Interviewer: What chemical problem does this site pose?

Designer: The target, a peptidase S24/S26A/S26B/S26C domain-containing protein from Alphaproteobacteria, presents hydrophobic side chains close to acidic ones. A nanobody covering that surface has to contend with both, and stripping water from a charged group costs energy. All the structures and effects discussed here come from computation, with no experimental measurement.

Interviewer: The target sequence is: MNGQPNIAQEILEGRPFFLTVADGDVTPQLNAGDRAQTEPLDGYEGAALYALHIDGELAIRRVTRQAGGIMLVSHDSDGAPIQKMAWAEFEDAVVGRVVAVVRELYFGGLN

The starting nanobody is: DVQLQASGGGSVQAGGSLRLSCVASQNLDTNMFTGWYRQVPGSQRERVALIHGDEIRYAGSVEGRFTISRDNAKNSIYLQMNNLKPEDSAVYYCRAKLITPYWGQGTQVTVSS

In silico complex, binder last:
Amino acid sequence: MNGQPNIAQEILEGRPFFLTVADGDVTPQLNAGDRAQTEPLDGYEGAALYALHIDGELAIRRVTRQAGGIMLVSHDSDGAPIQKMAWAEFEDAVVGRVVAVVRELYFGGLN
Amino acid sequence: DVQLQASGGGSVQAGGSLRLSCVASQNLDTNMFTGWYRQVPGSQRERVALIHGDEIRYAGSVEGRFTISRDNAKNSIYLQMNNLKPEDSAVYYCRAKLITPYWGQGTQVTVSS
């Protein structure tokens, strides 16, 4: 997986997995390099941050459901374009839902 | 790569029952998301039933009438469909997913009034 840990084994063992937040996935609440604790999930369970497998890569996206079987998919950042995805396409792409963020703080490096 | 083969479709009158089977080419780990979907021409496919570990979920339209089950020793999942209605007519597909989905070919279910 595109530089991410191998998540297949964690899912097979029934455990949450961690994704590293990429520059393109940053939000006011997520910094690049944060570890997103993700629970395996197959489907939509409300507006949230989701891990999507698209074109061989994992990405974190904010997903909300619109009427008519349309999913609104965006980077979770101000001004990011909103993309539309069919409900069935989302169900094929989703691998999990982000439930927590883990961030390492190095006190020796504080200014 | 997982190959899935679905069977058990057919024609039945309303109120009848059918049992669908899906056999996988390799072990279906209990923590894979496995289930049954159905599709009517011109519509998106819809999830009918899902099993993941001990968790089972049904579409509201089939709850109480359909039962999904898994036999890990046979690499199989099943869908028992009772009290069938004409609106249950569709092509039924089994699916297994860990990261990318694997789909079986469909099996036709036709329920006549």
């Amino acid at each position: 997986m595109n530089g991410q840990p191998n998540i297949a084994q964690e899912i097979l063992e029934g455990r949450p997995f961690f994704l590293t937040v990429a520059d393109g996935d940053v939000t006011p609440q997520l910094n690049a390099g944060d570890r997103a604790q993700t629970e395996p999930l197959d489907g939509y369970e409300g507006a949230a941050l989701y891990a999507l497998h698209i074109d061989g890569e994992l990405a974190i996206r904010r997903v909300t459901r619109q009427a008519g079987g349309i999913m609104l998919v965006s980077h979770d950042s101000d001004g990011a374009p909103i993309q539309k995805m069919a409900w069935a396409e989302f169900e094929d792409a989703v691998v999990g839902r982000v439930v927590a963020v883990v961030r390492e703080l190095y006190f020796g490096g504080l200014n | 790569d997982v190959q899935l083969q679905a069977s058990g479709g057919g024609s039945v009158q309303a109120g009848g029952s059918l049992r669908l089977s899906c056999v996988a080419s390799q072990n279906l780990d209990t923590n894979m998301f496995t289930g049954w979907y159905r599709q009517v021409p011109g519509s998106q496919r819809e999830r009918v039933a899902l099993i993941h570990g001990d968790e089972i979920r049904y579409a509201g339209s089939v709850e109480g009438r359909f039962t999904i089950s898994r036999d890990n020793a046979k690499n199989s999942i099943y869908l028992q469909m009772n009290n069938l209605k004409p609106e249950d007519s569709a092509v039924y597909y089994c699916r297994a997913k860990l990261i990318t989905p694997y789909w079986g070919q469909g099996t036709q279910v036709t329920v006549s009034s």

Numbering is sequential along each chain, with no antibody scheme. What happens with the binder swaps L50S and I99F?

Designer: They are predicted to be tolerated, without a gain, so the parent sequence, our best so far, stays. In CDR3, Phe99 keeps isoleucine's contacts with the target's Ile7, Ala8, His53 and Val95 and adds Ile11. In CDR2, Ser50 hydrogen-bonds to target Asp42, which leucine only grazes. Binder Arg47 gains a salt bridge to that aspartate while Lys97 loses one, so the changes may cancel.

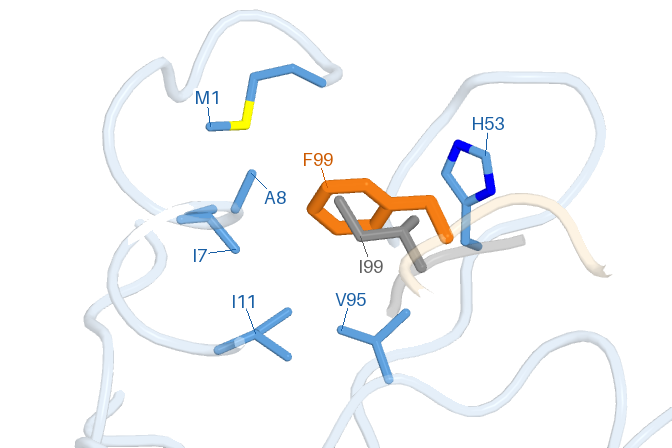
I99F beside target Ile7, Ala8, Ile11, His53 and Val95, with the old side chain gray, the new one orange and target residues blue. Here and below, any dashes link polar atoms that lie close in one sampled model; some don't hold up in repeat predictions, and the text doesn't count them.

Interviewer: What about L98W with I99L?

Designer: That mutant ranks lower. Binder Leu98 lies against target Ala8, Ile11 and Leu12, whereas tryptophan reaches only Leu12. Binder Leu99 gives up Ile7 and Ala8 for Ile11, and framework Gln44 loses its hydrogen bonds to the target backbone. Shape seems to matter here as well as hydrophobicity.

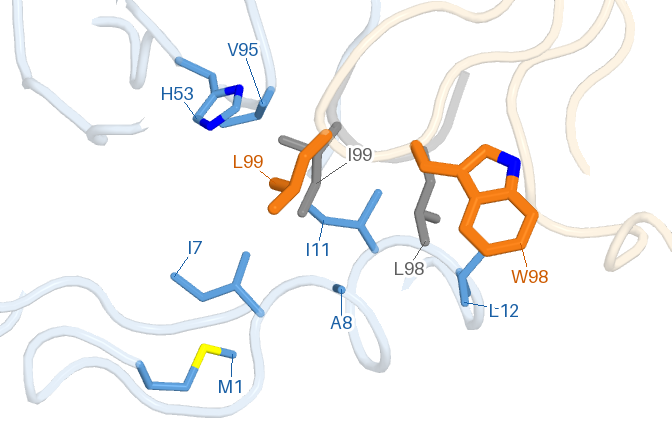
L98W and I99L near target Ile7, Ala8, Ile11 and Leu12.

Interviewer: And R57N with L98I?

Designer: A large predicted loss. The swaps remove binder Arg57, which pairs with target Glu45, and reshape the side chain facing target Ala8, Ile11 and Leu12. No reliable binding arrangement emerges, so I cannot say what contacts replace these.

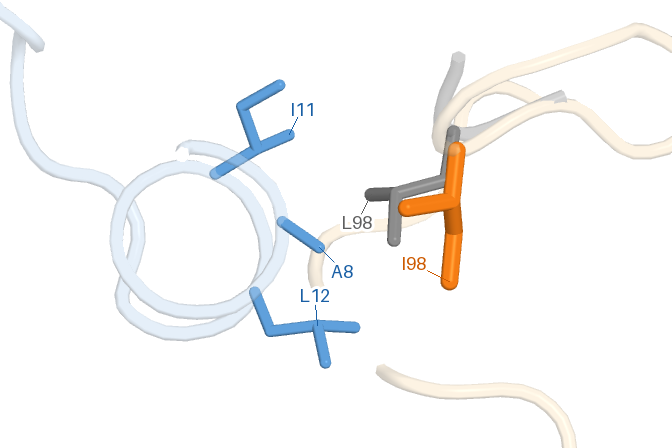
L98I laid onto the earlier design's pose, beside target Ala8, Ile11 and Leu12.

Interviewer: How do F33I and I99A fare?

Designer: They are expected to hurt badly. In the parent sequence, Phe33 of CDR1 rests on target Pro40, Leu41 and Asp42, while Ile99 covers the patch around target Ile7. Shrinking both plausibly buries less hydrophobic surface, though the mutant's placement is uncertain.

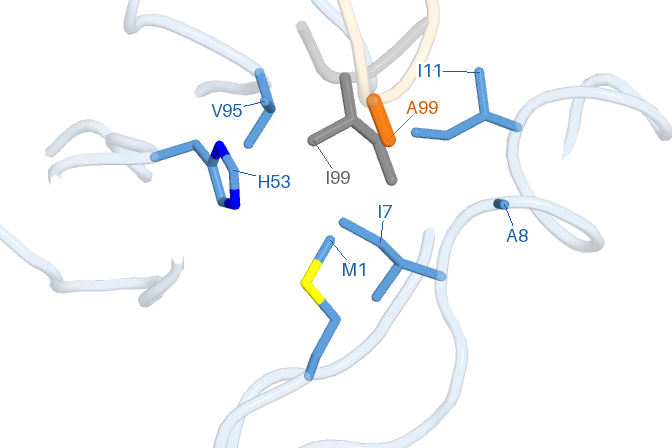
I99A laid onto the earlier design's pose, among target Ile7, Ala8, His53 and Val95.

Interviewer: What do D29F and I99N do?

Designer: The mutant ranks far lower. Binder Asp29 touches target Leu12, but phenylalanine finds no lasting partner. Asn99 only skims target Ile11, His53, Asp92 and Val95. A polar amide probably suits this largely hydrophobic patch poorly, although either swap could contribute.

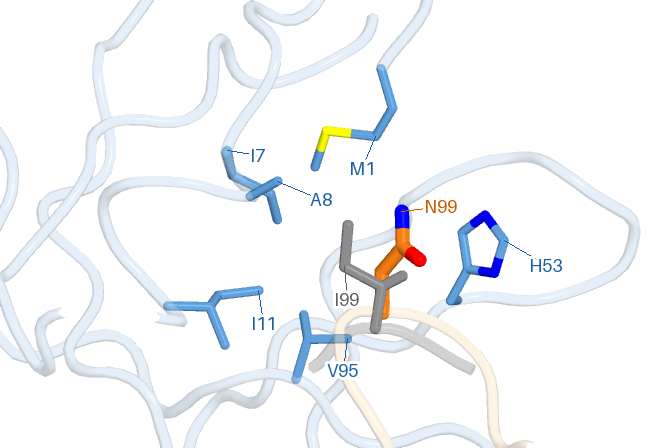
I99N with target Ile7, Ile11, His53 and Val95.

Interviewer: What about H52R with T100V?

Designer: This pair is expected to help, and it joins the parent sequence. Binder His52 in CDR2 has no stable contact, whereas the longer arginine hydrogen-bonds to the backbone of target Ile11. Val100, like threonine, just brushes target His53. The new bond may explain the gain, which comes despite binder Glu55 approaching the like-charged target Glu45.

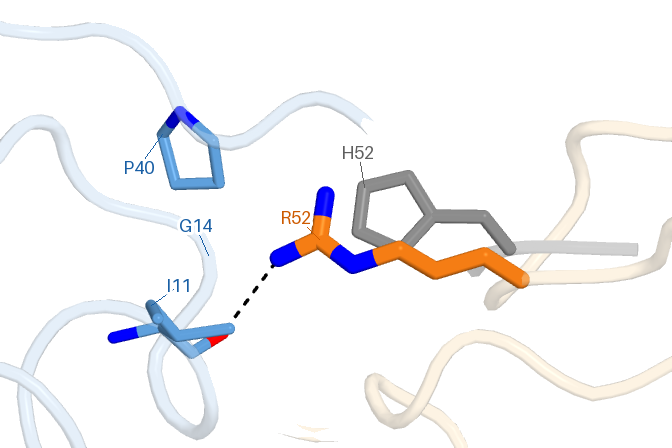
H52R near target Ile11, Gly14 and Pro40.

Interviewer: And M32F with V100T?

Designer: The ranking hardly moves, and neither is kept. Phe32 in CDR1 settles against target Leu12 and Thr100 against target His53, where both earlier contacts are marginal. Restoring threonine at no evident cost hints that Arg52 drives the preceding gain, though Phe32 could mask a loss.

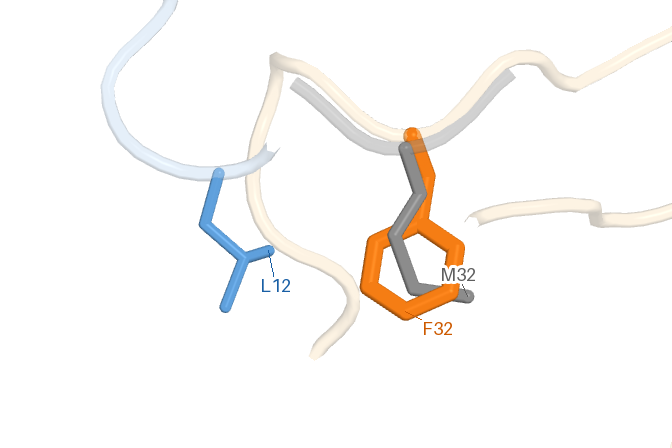
M32F beside target Leu12.

Interviewer: How about E55R with R57S?

Designer: They are predicted to be tolerated, leaving the parent sequence unchanged. These CDR2 swaps remove both Glu55's repulsion and Arg57's salt bridge with target Glu45, and neither replacement holds a contact. Framework Arg45 and Arg47 gain salt bridges to target Asp92 and Asp42 respectively, so the charge effects may balance.

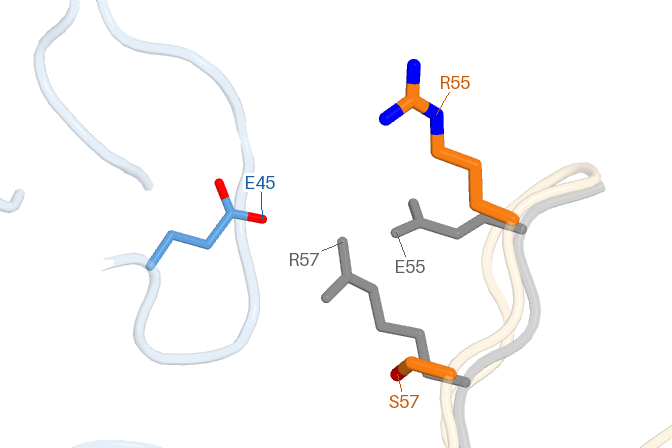
E55R and R57S near target Glu45.

Interviewer: What comes of M32Y with T34P?

Designer: A predicted gain, and both CDR1 swaps are carried forward. Their own contacts don't explain it: Tyr32 grazes target Leu12 as methionine does, and position 34 has no steady partner either way. Nearby, binder Phe33 now meets target Ile11 and Leu12, while binder Asp29 and Asn31 let go of Leu12. Framework Arg47 also packs against target Asp42. Proline restricts the backbone and may favor this rearrangement.

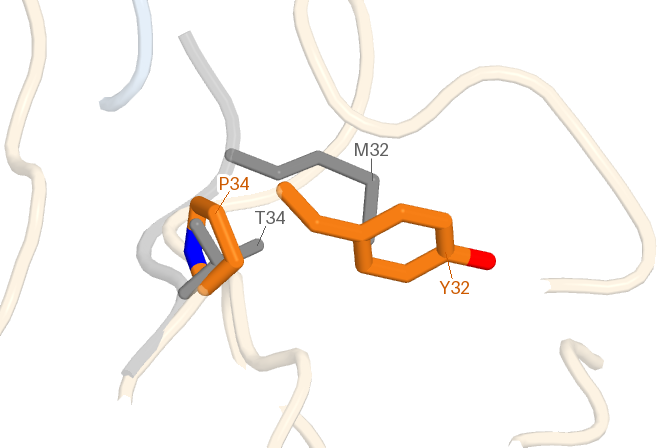
M32Y and T34P, with the old binder laid onto the new pose and no target residue close enough to draw.

Interviewer: What about R52Y with R57K?

Designer: The prediction is about level, so the parent sequence stands. In its current pose, Arg52 lies along target Leu41 and Asp42, and Arg57 pairs with Asp42. Tyrosine preserves that packing and hydrogen-bonds to the Leu41 backbone, while lysine preserves the salt bridge. Each appears able to do its predecessor's job.

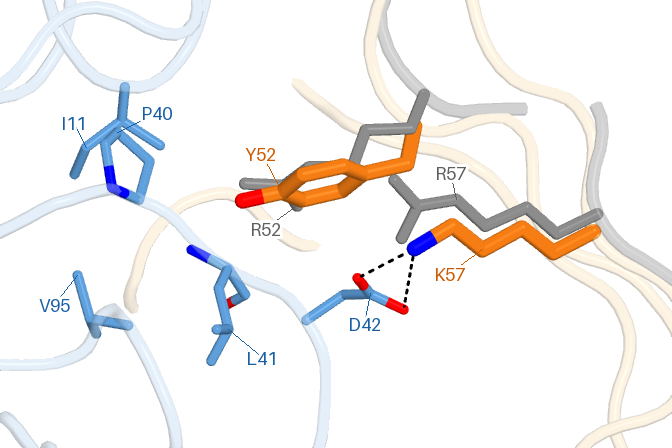
R52Y and R57K beside target Pro40, Leu41 and Asp42.

Interviewer: And F33S with I99E?

Designer: Together they are predicted to be very damaging. Binder Ser33 retains only a trace of phenylalanine's contact with target Leu12 and none with Ile11. Glu99 lies against target His53 and Val95 but loses Ile7 and Ile11. Both withdraw from the hydrophobic helix, which probably outweighs a new salt bridge from binder Arg52 to target Asp42.

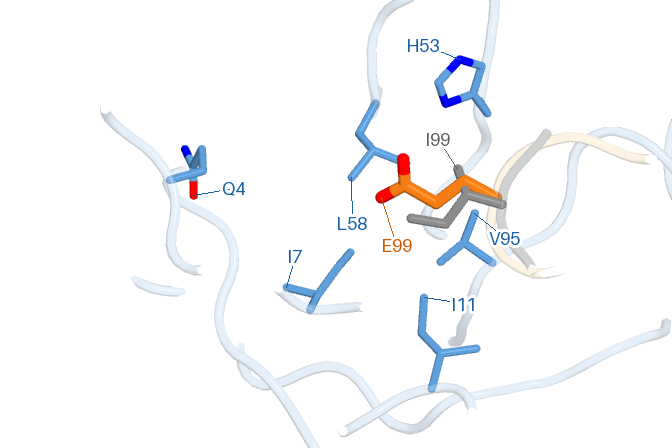
I99E among target Ile7, Ile11, His53 and Val95.

Interviewer: How do L50F and R52G compare?

Designer: They rank far below the parent sequence. Binder Phe50 still touches target Asp42, but Gly52 has no side chain to lay along Leu41 and Asp42. Framework Arg47 also loses packing there, and Gln44 releases target Ala88. Lost coverage, crowding by the ring, or both could be responsible.

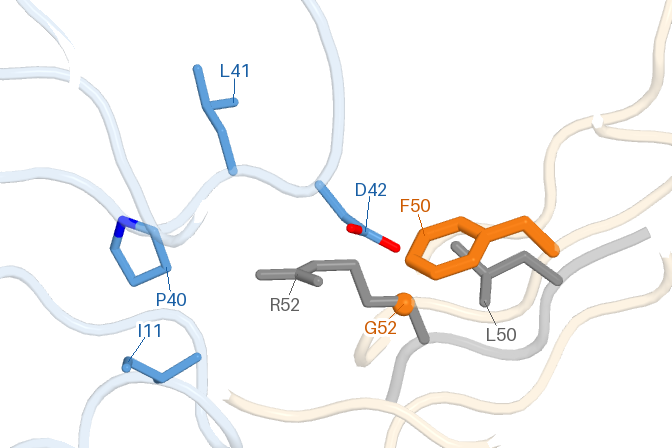
L50F and R52G near target Pro40, Leu41 and Asp42.

Interviewer: What happens with D29S and Y32M?

Designer: No clear change is predicted, and neither is adopted. Binder position 29 has no persistent contact before or after, and either residue at 32 merely brushes target Leu12. This points toward Pro34 as the useful half of the earlier CDR1 pair, without strictly isolating it.

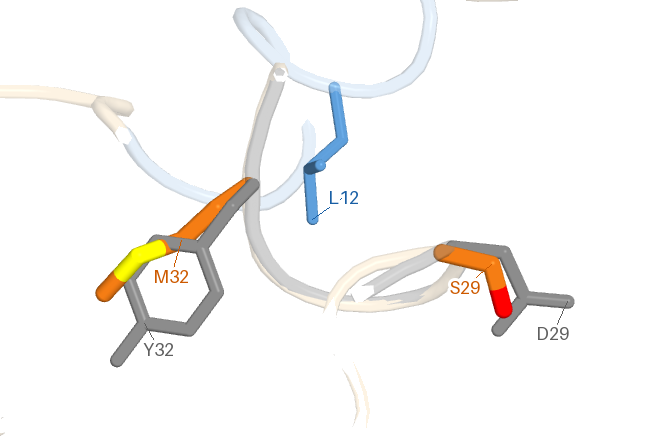
D29S and Y32M beside target Leu12.

Interviewer: What about R57K with K97L?

Designer: That is a heavy predicted loss, with no dependable pose. Lysine at 57 keeps arginine's bridge to target Asp42 in an earlier mutant, so suspicion falls on CDR3. There, Lys97 rests against target Asp92 and hydrogen-bonds to the Val94 backbone. Leucine's side chain offers neither a donor nor a positive charge.

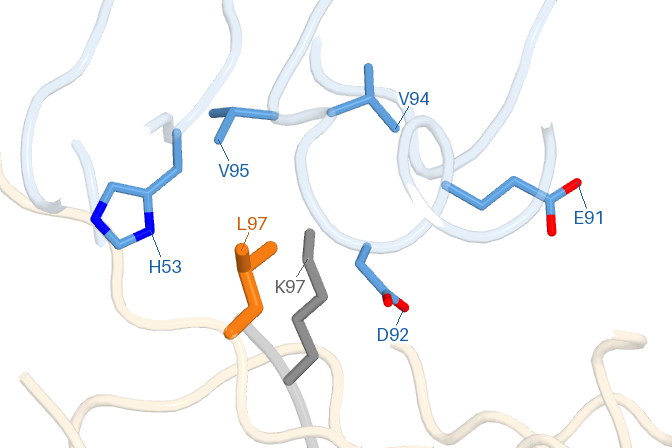
K97L near target Glu91, Asp92 and Val94.

Interviewer: And R52V with I99Q?

Designer: The mutant ranks much lower and cannot be placed reliably. Valine probably lacks arginine's reach toward target Leu41 and Asp42, while glutamine brings a polar group where isoleucine meets target Ile7, Ile11 and His53. Their effects can't be separated.

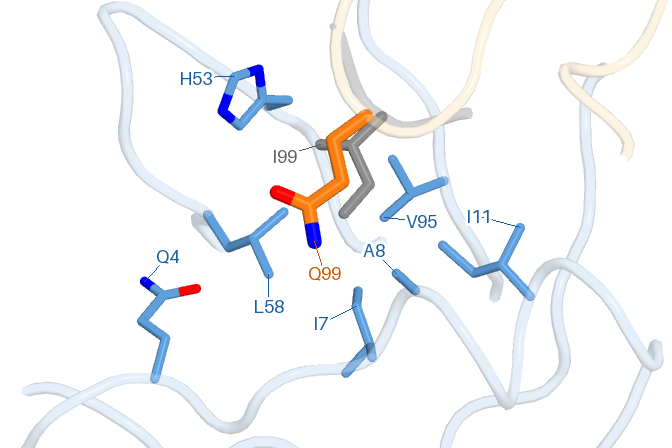
I99Q among target Ile7, Ile11, His53 and Val95.

Interviewer: How about F33D with P101K?

Designer: They are expected to hurt severely, and the resulting pose is uncertain. Aspartate replaces the binder's ring against target Ile11 and Leu12 with a charge. Lysine might seem suited to target Asp92, which binder Pro101 touches, but losing proline could loosen CDR3.

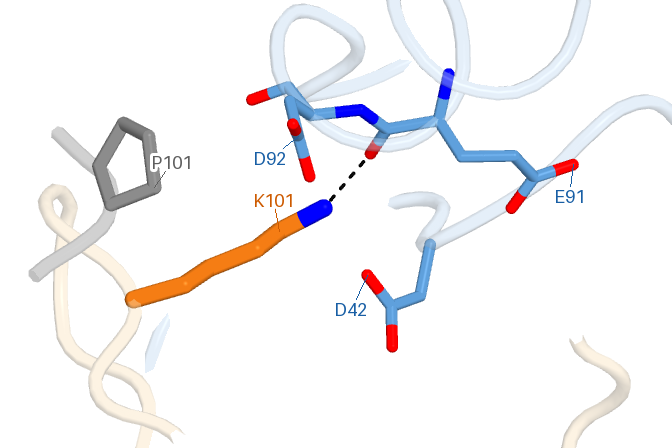
P101K near target Asp42, Glu91 and Asp92.

Interviewer: Which design comes out best overall?

Designer: The one carrying M32Y, T34P, H52R and T100V. It ranks far higher than the start, and its interface is predicted with confidence.

Its sequence is: DVQLQASGGGSVQAGGSLRLSCVASQNLDTNYFPGWYRQVPGSQRERVALIRGDEIRYAGSVEGRFTISRDNAKNSIYLQMNNLKPEDSAVYYCRAKLIVPYWGQGTQVTVSS

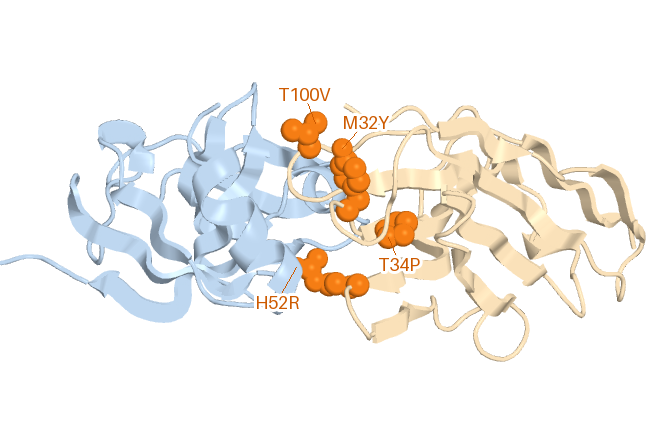
The whole final complex, with the target pale blue, the binder pale orange and side chains that differ from the start as orange spheres.

Interviewer: So what does this target want from a binder?

Designer: The predictions favor hydrophobic side chains of suitable shape against the target helix bearing Ile7, Ala8, Ile11 and Leu12. Binder Phe33, Leu98 and Ile99 supply them, with phenylalanine apparently acceptable at 99.

Around that patch, they favor positive charges and hydrogen-bond donors. Binder Arg47 and an arginine or lysine at 57 face target Asp42, while binder Arg95 and Lys97 engage target Glu91, Asp92 and Val94. Framework Gln44 bonds to the target backbone at Gly69, Trp87 and Ala88. The binder also seems to do best with a large residue at 52, arginine or tyrosine, and with proline at 34, perhaps for loop shape.

Because the swaps come in pairs, individual warnings are inferences. Still, the predictions argue against small or polar residues at binder positions 33 and 99, short ones at 52, and replacing Lys97, Leu98 or Pro101.